Client: The target is a bacterial toxin: MTEYKWDESKNQKNIKERSLSFDTAKHIWLGEVIQTQDIRKNYGEDRYIAIGEVDSVVLVVVYTWRGTNRRIISARKANDAERQRYHQAVSRRS

The starting nanobody, numbered sequentially along its chain, is: EVQLLESGGGEVQPGGSLRLSCAASGFTISSYLMSWYRQAPGKQREWVSVIFVSGDTNYAESVKGRFTISRDNAKNTLYLQMSSLRAEDTAVYYCVRHQGEDIISLFEEDNYWGQGTLVTVKP

Predicted starting complex, target first:
Amino acid sequence: MTEYKWDESKNQKNIKERSLSFDTAKHIWLGEVIQTQDIRKNYGEDRYIAIGEVDSVVLVVVYTWRGTNRRIISARKANDAERQRYHQAVSRRS
Amino acid sequence: EVQLLESGGGEVQPGGSLRLSCAASGFTISSYLMSWYRQAPGKQREWVSVIFVSGDTNYAESVKGRFTISRDNAKNTLYLQMSSLRAEDTAVYYCVRHQGEDIISLFEEDNYWGQGTLVTVKP
């Protein structure tokens, strides 16, 4: 069973700035998710980017692993190109 | 036209070293984000290392301190120097050219991949 963790101050900032809680964002893993490793910077740890959907809203979630727990680092709504990519990928998996 | 040809794989003892090469043609290697990935038998492909256009590098935690990515722009060739090799490093290693640095470009479907070179670390 995968559990979720996060820094609560980052969660509160994400809620204030984006109207999106990490508690809501974790629900993308109840559906189809595409994921890749986030190689864009040296973060001092392995980081991953997940794209999934909650209530018909496509989200981009950055996370890392703490044992078997996903530690959510950031979450936001996907832009148009990211949504299109997600839907294309999900339709190909069926 | 874009081609990536890996070489340098083989059998090696634990603690040994290998240098992988990726000869690139059809593009200038220093103008693109370049990576090494690997796939062990029965496992998903995983990222190993990246070199940015700037020359900055990044590594997966499992290989940090043991592997070094580099490039030779005159030879248009990417390298992966592997040392202190372990059994878990056994995999097919792939050279990858990324289309860009945005999130979409990190998903592997739009990137160019070589054919791979096998590294086997024997007990």
């Amino acid at each position: 069973m995968t559990e979720y963790k996060w820094d609560e101050s980052k969660n509160q900032k994400n809620i204030k700035e984006r109207s999106l809680s990490f508690d809501t964002a974790k629900h993308i893993w109840l559906g189809e998710v595409i994921q890749t490793q986030d190689i864009r910077k040296n973060y001092g740890e392995d980081r991953y980017i997940a794209i999934g959907e909650v209530d018909s809203v496509v989200l981009v979630v950055v996370y890392t692993w703490r044992g078997t727990n996903r530690r959510i680092i950031s979450a936001r709504k996907a832009n148009d190109a990211e949504r299109q990519r997600y839907h294309q990928a999900v339709s190909r998996r069926s | 036209e874009v081609q990536l040809l890996e070489s340098g794989g083989g059998e090696v003892q634990p603690g040994g070293s290998l240098r992988l090469s990726c000869a690139a043609s059809g593009f200038t290697i220093s103008s693109y984000l370049m990576s090494w990935y690997r796939q062990a038998p029965g496992k998903q492909r995983e990222w190993v290392s990246v070199i940015f256009v700037s020359g900055d590098t990044n590594y997966a935690e499992s290989v940090k301190g043991r592997f070094t990515i580099s490039r030779d722009n005159a030879k248009n060739t990417l390298y992966l120097q592997m040392s202190s090799l372990r059994a878990e490093d056994t995999a097919v290693y792939y050279c990858v050219r990324h289309q860009g640095e945005d999130i979409i470009s990190l998903f592997e479907e739009d990137n160019y991949w070589g054919q791979g070179t096998l590294v086997t670390v024997k007990p």

Consultant: All the structures and binding changes here are computed predictions, not observations.

Client: For the first step, do the binder mutations V50L, F107R and D110G push affinity up or down?

Consultant: Far down, in the prediction. Binder V50 rests against target I39, and binder F107 covers target I34, Q35, T36 and I51, while D110 has no steady partner. The variant has no reliable bound position. A charged arginine probably suits that largely nonpolar patch poorly, though the mutations aren't tested separately. The starting sequence remains the working design.

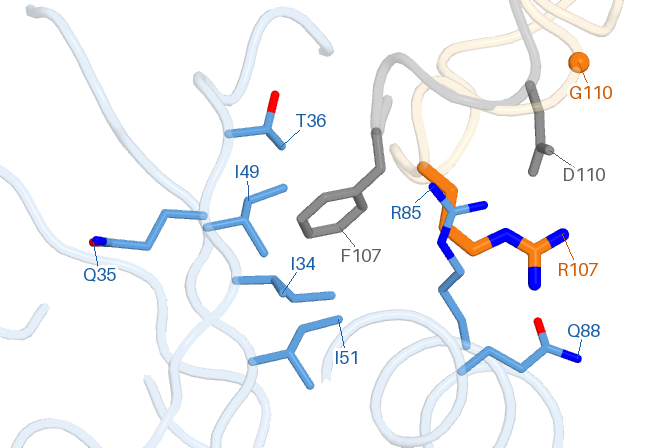
F107R and D110G overlaid on the earlier pose near target I34, I51 and R85, with old side chains gray, new ones orange and target residues blue. Throughout, dashed lines are the polar contacts of just the one model drawn; the description keeps to bonds found in a majority of the models.

Client: Can L33M, F52L and I104L be regarded as beneficial for engaging the target?

Consultant: Yes, they are predicted to be beneficial, and all three enter the working design. In CDR3, L104 keeps the contacts with target A81 and E82 and also reaches R85 on the same helix, perhaps because leucine branches farther from the backbone than isoleucine. Binder M33 settles against target R40 as the smaller L52 draws away from it. Binder E101 gains a backbone hydrogen bond to R40 and L106 meets target D38, while binder E61 leaves target E45 and D46. The credit belongs to the set.

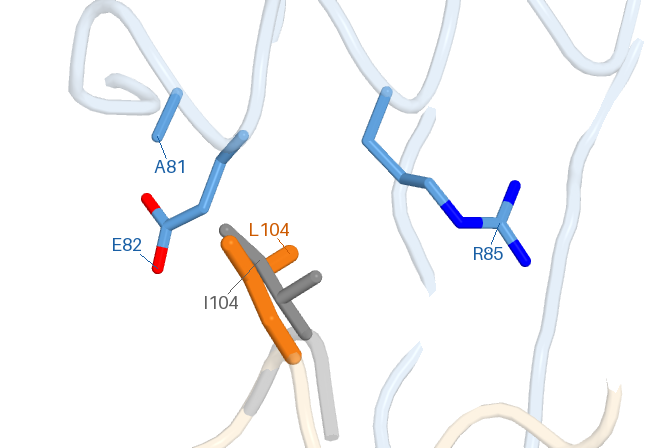
I104L beside target A81, E82 and R85.

Client: Do L52D, L106K and E109D disrupt the binder's association with the target?

Consultant: Yes, modelled association is severely disrupted, so they are dropped. Binder L106 lies against target D38, I39 and R40, and binder E109 forms a salt bridge with target R85. Lysine may be repelled by R40, and the shorter aspartate may not reach R85, but there is no dependable new structure to check.

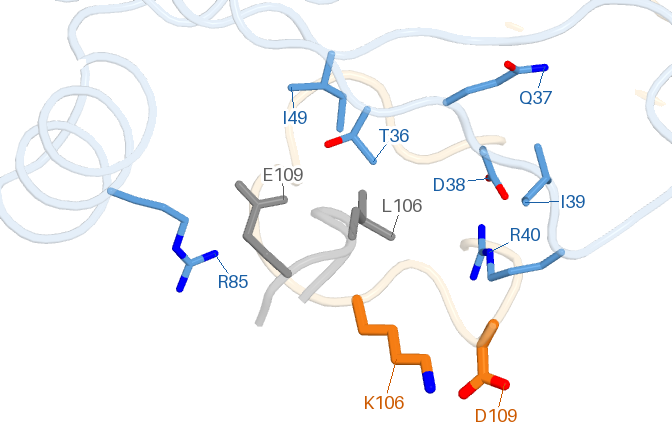
L106K and E109D with target D38, I39, R40 and R85.

Client: I'd welcome your opinion on whether N58L and D102Q move affinity up or down.

Consultant: Down, by the prediction, so the working design stands. In CDR2, N58 hydrogen-bonds to the backbone of target I39 and K41. Leucine still touches that loop, at K41 and N42, but its side chain cannot make those bonds, a plausible cause of the loss. Binder position 102 only grazes target R40 either way, and binder E101 loses its bond to R40.

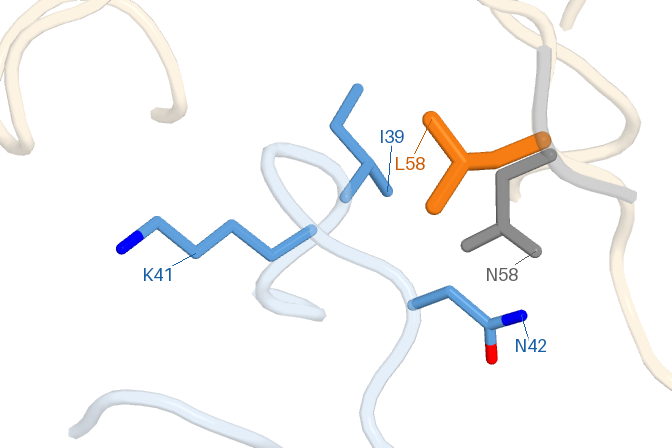
N58L beside target I39, K41 and N42.

Client: Would you count S35F and L106S as beneficial for engagement?

Consultant: No, they are predicted to be highly detrimental and aren't kept. Serine at binder 106 would remove most of the nonpolar surface that meets the target loop, while phenylalanine may be too large at binder 35, where serine just brushes target I39. Both are inferences, since the variant can't be placed with confidence.

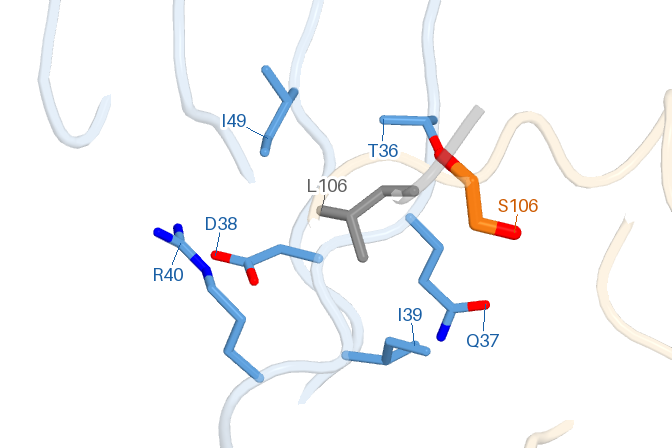
L106S near target T36, D38, I39 and R40.

Client: Is association disrupted by S35D, L104D and F107Y?

Consultant: Yes, heavily in the prediction, and the step is discarded. No trustworthy complex emerges. Binder L104 sits against target A81, E82 and R85, so aspartate there would trade a greasy contact for a negative charge near E82. The other mutations bring polar groups toward the target's isoleucines and could also contribute.

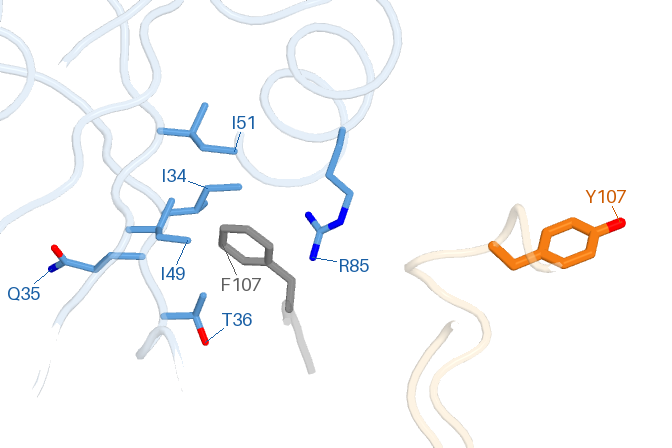
F107Y overlaid on the earlier pose, with target I34, Q35, T36 and I51.

Client: Which way do S35E, V50I and D102Y push affinity?

Consultant: Sharply down, as computed, so none is retained. Binder S35 and V50 both lie by target I39, and D102 skims target R40. All three side chains grow, and the binding geometry becomes uncertain. Crowding around I39, or burying a charge beside it, could be responsible.

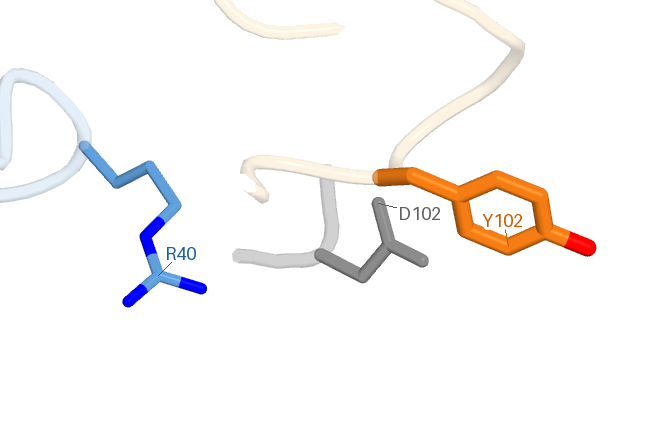
D102Y overlaid on the earlier pose beside target R40.

Client: Can D102G and E108P be considered beneficial for engagement?

Consultant: Yes, the predicted benefit is large, and both join the working design. The contacts explain little of it. Binder G102 only skims target R40, as the aspartate does, and P108 lightly touches target T36 where glutamate has no steady partner. Binder I103 gains target I51, while E101 loses its bond to target R40 and L106 loses target I39. Glycine permits unusual backbone turns and proline restricts motion, so together they may favor a better-fitting CDR3 shape. Shedding two negative charges may matter too.

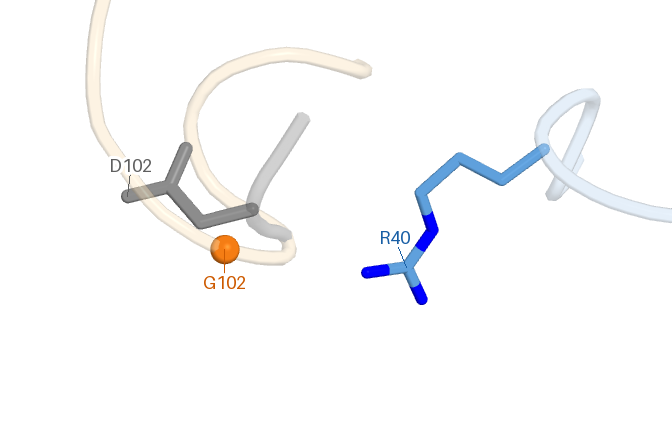
D102G beside target R40.

Client: Do I29F, Q99I and E101D disrupt association?

Consultant: No, predicted association is essentially unaffected, and the working design stays. Binder positions 29 and 99 have no lasting contact with the toxin before or after. Binder D101 gains a backbone hydrogen bond to target R40, and M33 leans on that arginine, but binder K64 loses a hydrogen bond to target N42. These changes may offset each other.

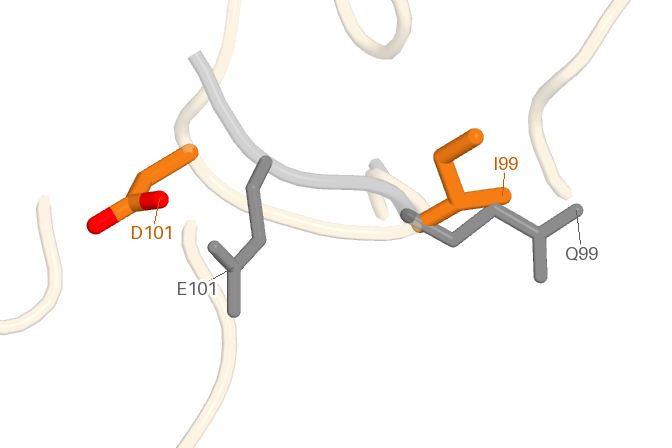
E101D and Q99I, with the old binder overlaid on the new pose.

Client: In your opinion, do L52F and V53S send affinity up or down?

Consultant: A long way down, according to the prediction, so both are left behind. Restoring binder F52 restores its contact with target R40, yet binder I103 loses target I51 and V60, and binder E61 approaches the like-charged target D46. Position 53 makes no steady contact in either form, though valine might support the shape of CDR2. Either mutation could be at fault.

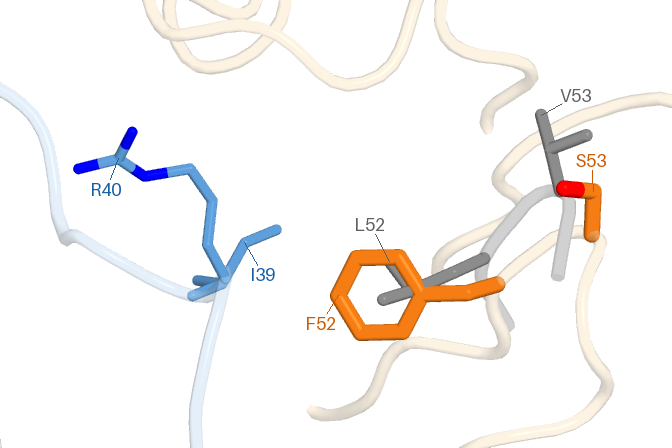
L52F and V53S with target I39 and R40.

Client: Are G100S and E101D beneficial for engaging the toxin?

Consultant: No, they are computed to be strongly detrimental and aren't adopted. Neither binder position holds the target before or after, so contacts don't explain it. Since E101D appears in an earlier neutral step, I suspect G100S: the loop may need glycine's backbone freedom there.

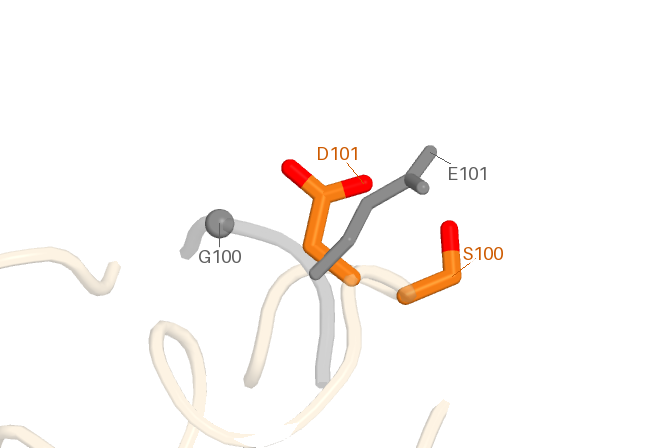
G100S and E101D, with no target residue near enough to draw.

Client: Does combining V53S, G100S and E101D disrupt association?

Consultant: Yes, modelled association is badly disrupted, and the working design is unchanged. Binder D101 bonds through the backbone to target R40, which M33 also meets, but binder K64 lets go of target N42 and I103 of target I51. Neither serine makes a steady contact, so any harm from them is presumably indirect.

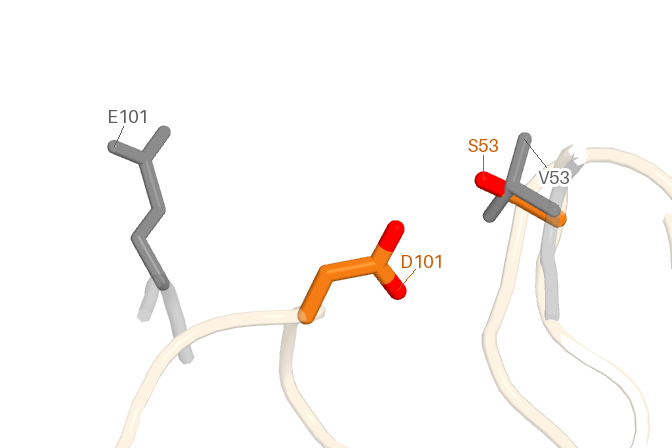
E101D and V53S, with the old binder superimposed on the new pose.

Client: And do I29F and E101D by themselves move affinity up or down?

Consultant: Neither direction, it seems from the prediction, so they aren't carried forward. Neither position engages the toxin steadily, before or after. Binder M33 again gains target R40 while K64 loses target N42. This apparent tolerance of E101D strengthens the case against G100S.

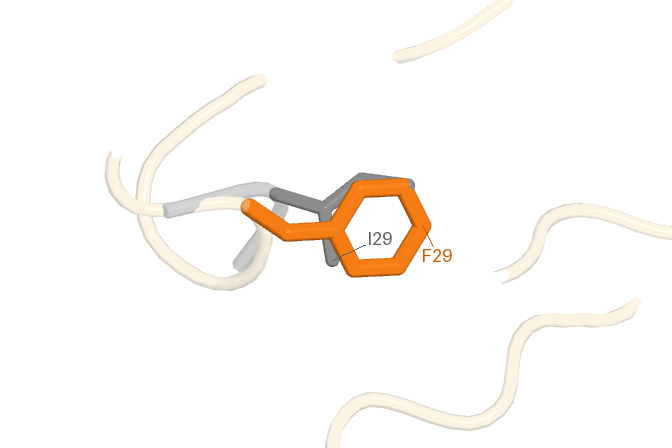
I29F, with no target residue close enough to show.

Client: Can G102F, L104V and E109K be regarded as beneficial?

Consultant: No, they are expected to be very detrimental and are set aside. With no credible bound arrangement, I can only reason from the old contacts. E109K turns a salt-bridge partner of target R85 into a like charge, valine at binder 104 shortens the reach toward the target helix, and phenylalanine at binder 102 removes glycine's flexibility.

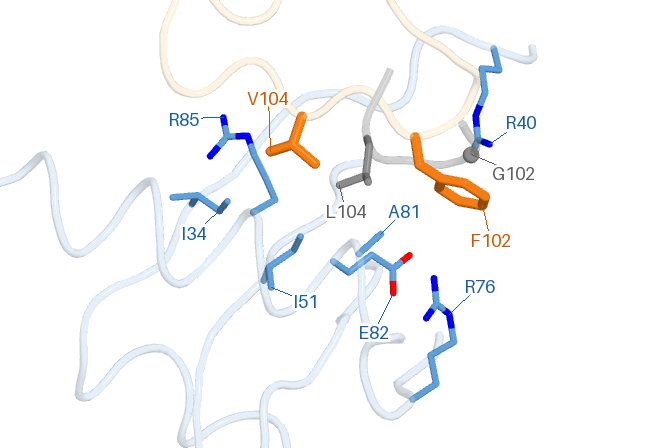
L104V and G102F overlaid on the earlier pose, near target R40, A81, E82 and R85.

Client: Do M33F and N58P disrupt the association?

Consultant: Yes, the predicted disruption is large, so neither is kept. Proline at binder 58 still touches target N42 but cannot replace asparagine's hydrogen bonds to the backbone of target I39 and K41. Binder F33 only brushes target I39 and R40, adding little over methionine. Binder K64, L106 and D110 also lose contacts. As with N58L, losing those bonds accompanies a poorer result.

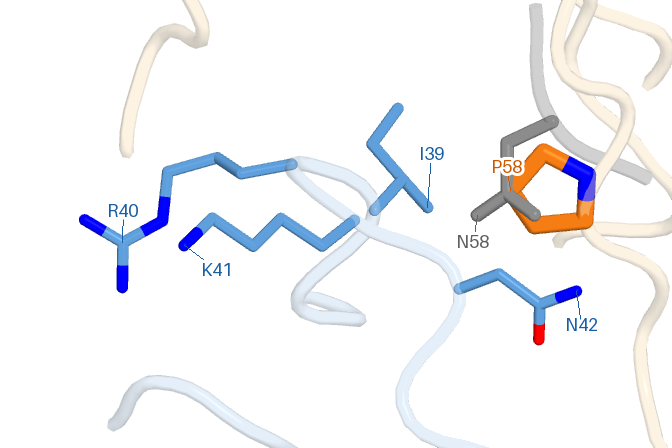
N58P beside target I39, R40, K41 and N42.

Client: What is your view on H98I and L106W: affinity up or down?

Consultant: Steeply down in the model, and the working design holds. Binder position 98 loses its faint touch on target I39. L106 has a backbone hydrogen bond to target T36 and lies along D38 and R40, whereas tryptophan sits against target T36, I49 and V60. The binder shifts, and its I103 loses target I49, I51 and V60. The bulky ring seems to displace I103 from its nonpolar seat.

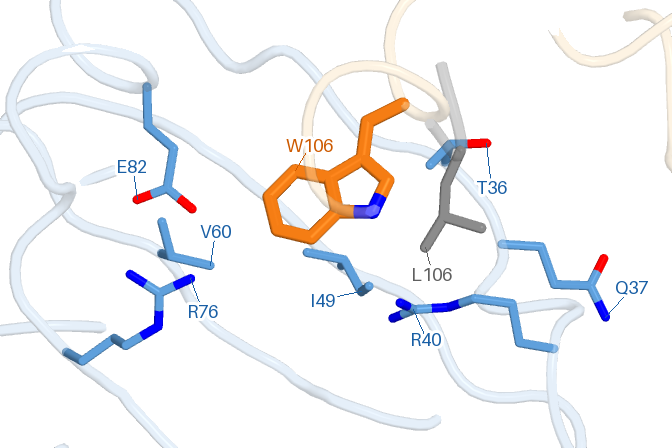
L106W among target T36, R40, I49 and V60.

Client: Would L52R and F107Y benefit engagement of the target?

Consultant: No, they are predicted to be markedly detrimental and are dropped. Where binder L52 merely grazes target R40, arginine hydrogen-bonds to the backbone of target I39, R40 and K41, and to N42. But binder N58 and K64 lose their own bonds to that loop, suggesting competition for the same partners. Binder Y107 keeps phenylalanine's contacts, though its hydroxyl could be costly to bury.

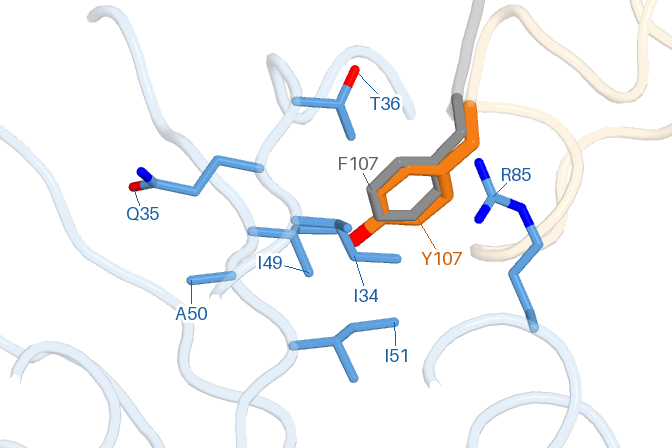
F107Y against target I34, Q35, T36 and I51.

Client: Which design comes out best overall?

Consultant: The one carrying L33M, F52L, D102G, I104L and E108P. It is predicted to bind far better than the start, with moderate confidence in its interface: EVQLLESGGGEVQPGGSLRLSCAASGFTISSYMMSWYRQAPGKQREWVSVILVSGDTNYAESVKGRFTISRDNAKNTLYLQMSSLRAEDTAVYYCVRHQGEGILSLFPEDNYWGQGTLVTVKP

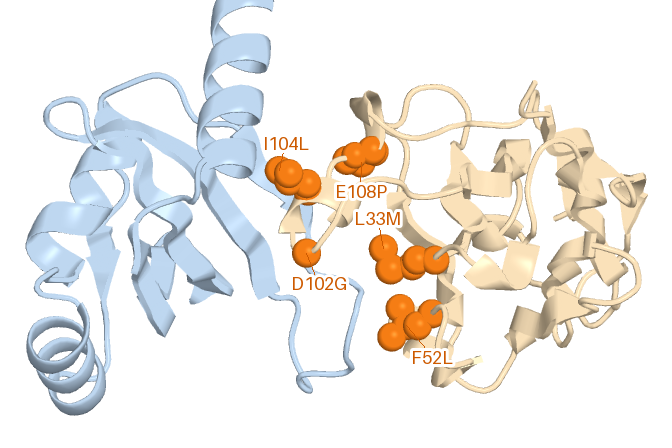
The whole final complex, with the target pale blue, the binder pale orange and side chains that differ from the start as orange spheres.

Client: So what does this target want from a binder?

Consultant: The predictions favor a CDR3 with nonpolar side chains fitted to the target's strands and helix: I103 on target I49, I51 and V60, L104 on target A81, E82 and R85, and aromatic F107 across target I34 to T36 and I51. Binder L106 lies along target D38 and R40, while acidic E109 and D110 pair with target R85.

At the target's I39 to N42 loop, they favor nonpolar binder W47 and V50 against I39, with binder N58 and K64 supplying hydrogen bonds. Loop shape also seems to count, with glycine at binder 100 and the pairing of G102 with P108 preferred despite little direct contact.

They disfavor combinations that put charged or small polar residues at the nonpolar contacts, enlarge binder S35 or L106, replace binder N58, or place a positive charge opposite target R85. Because every step changes several residues, each single-position preference remains an inference.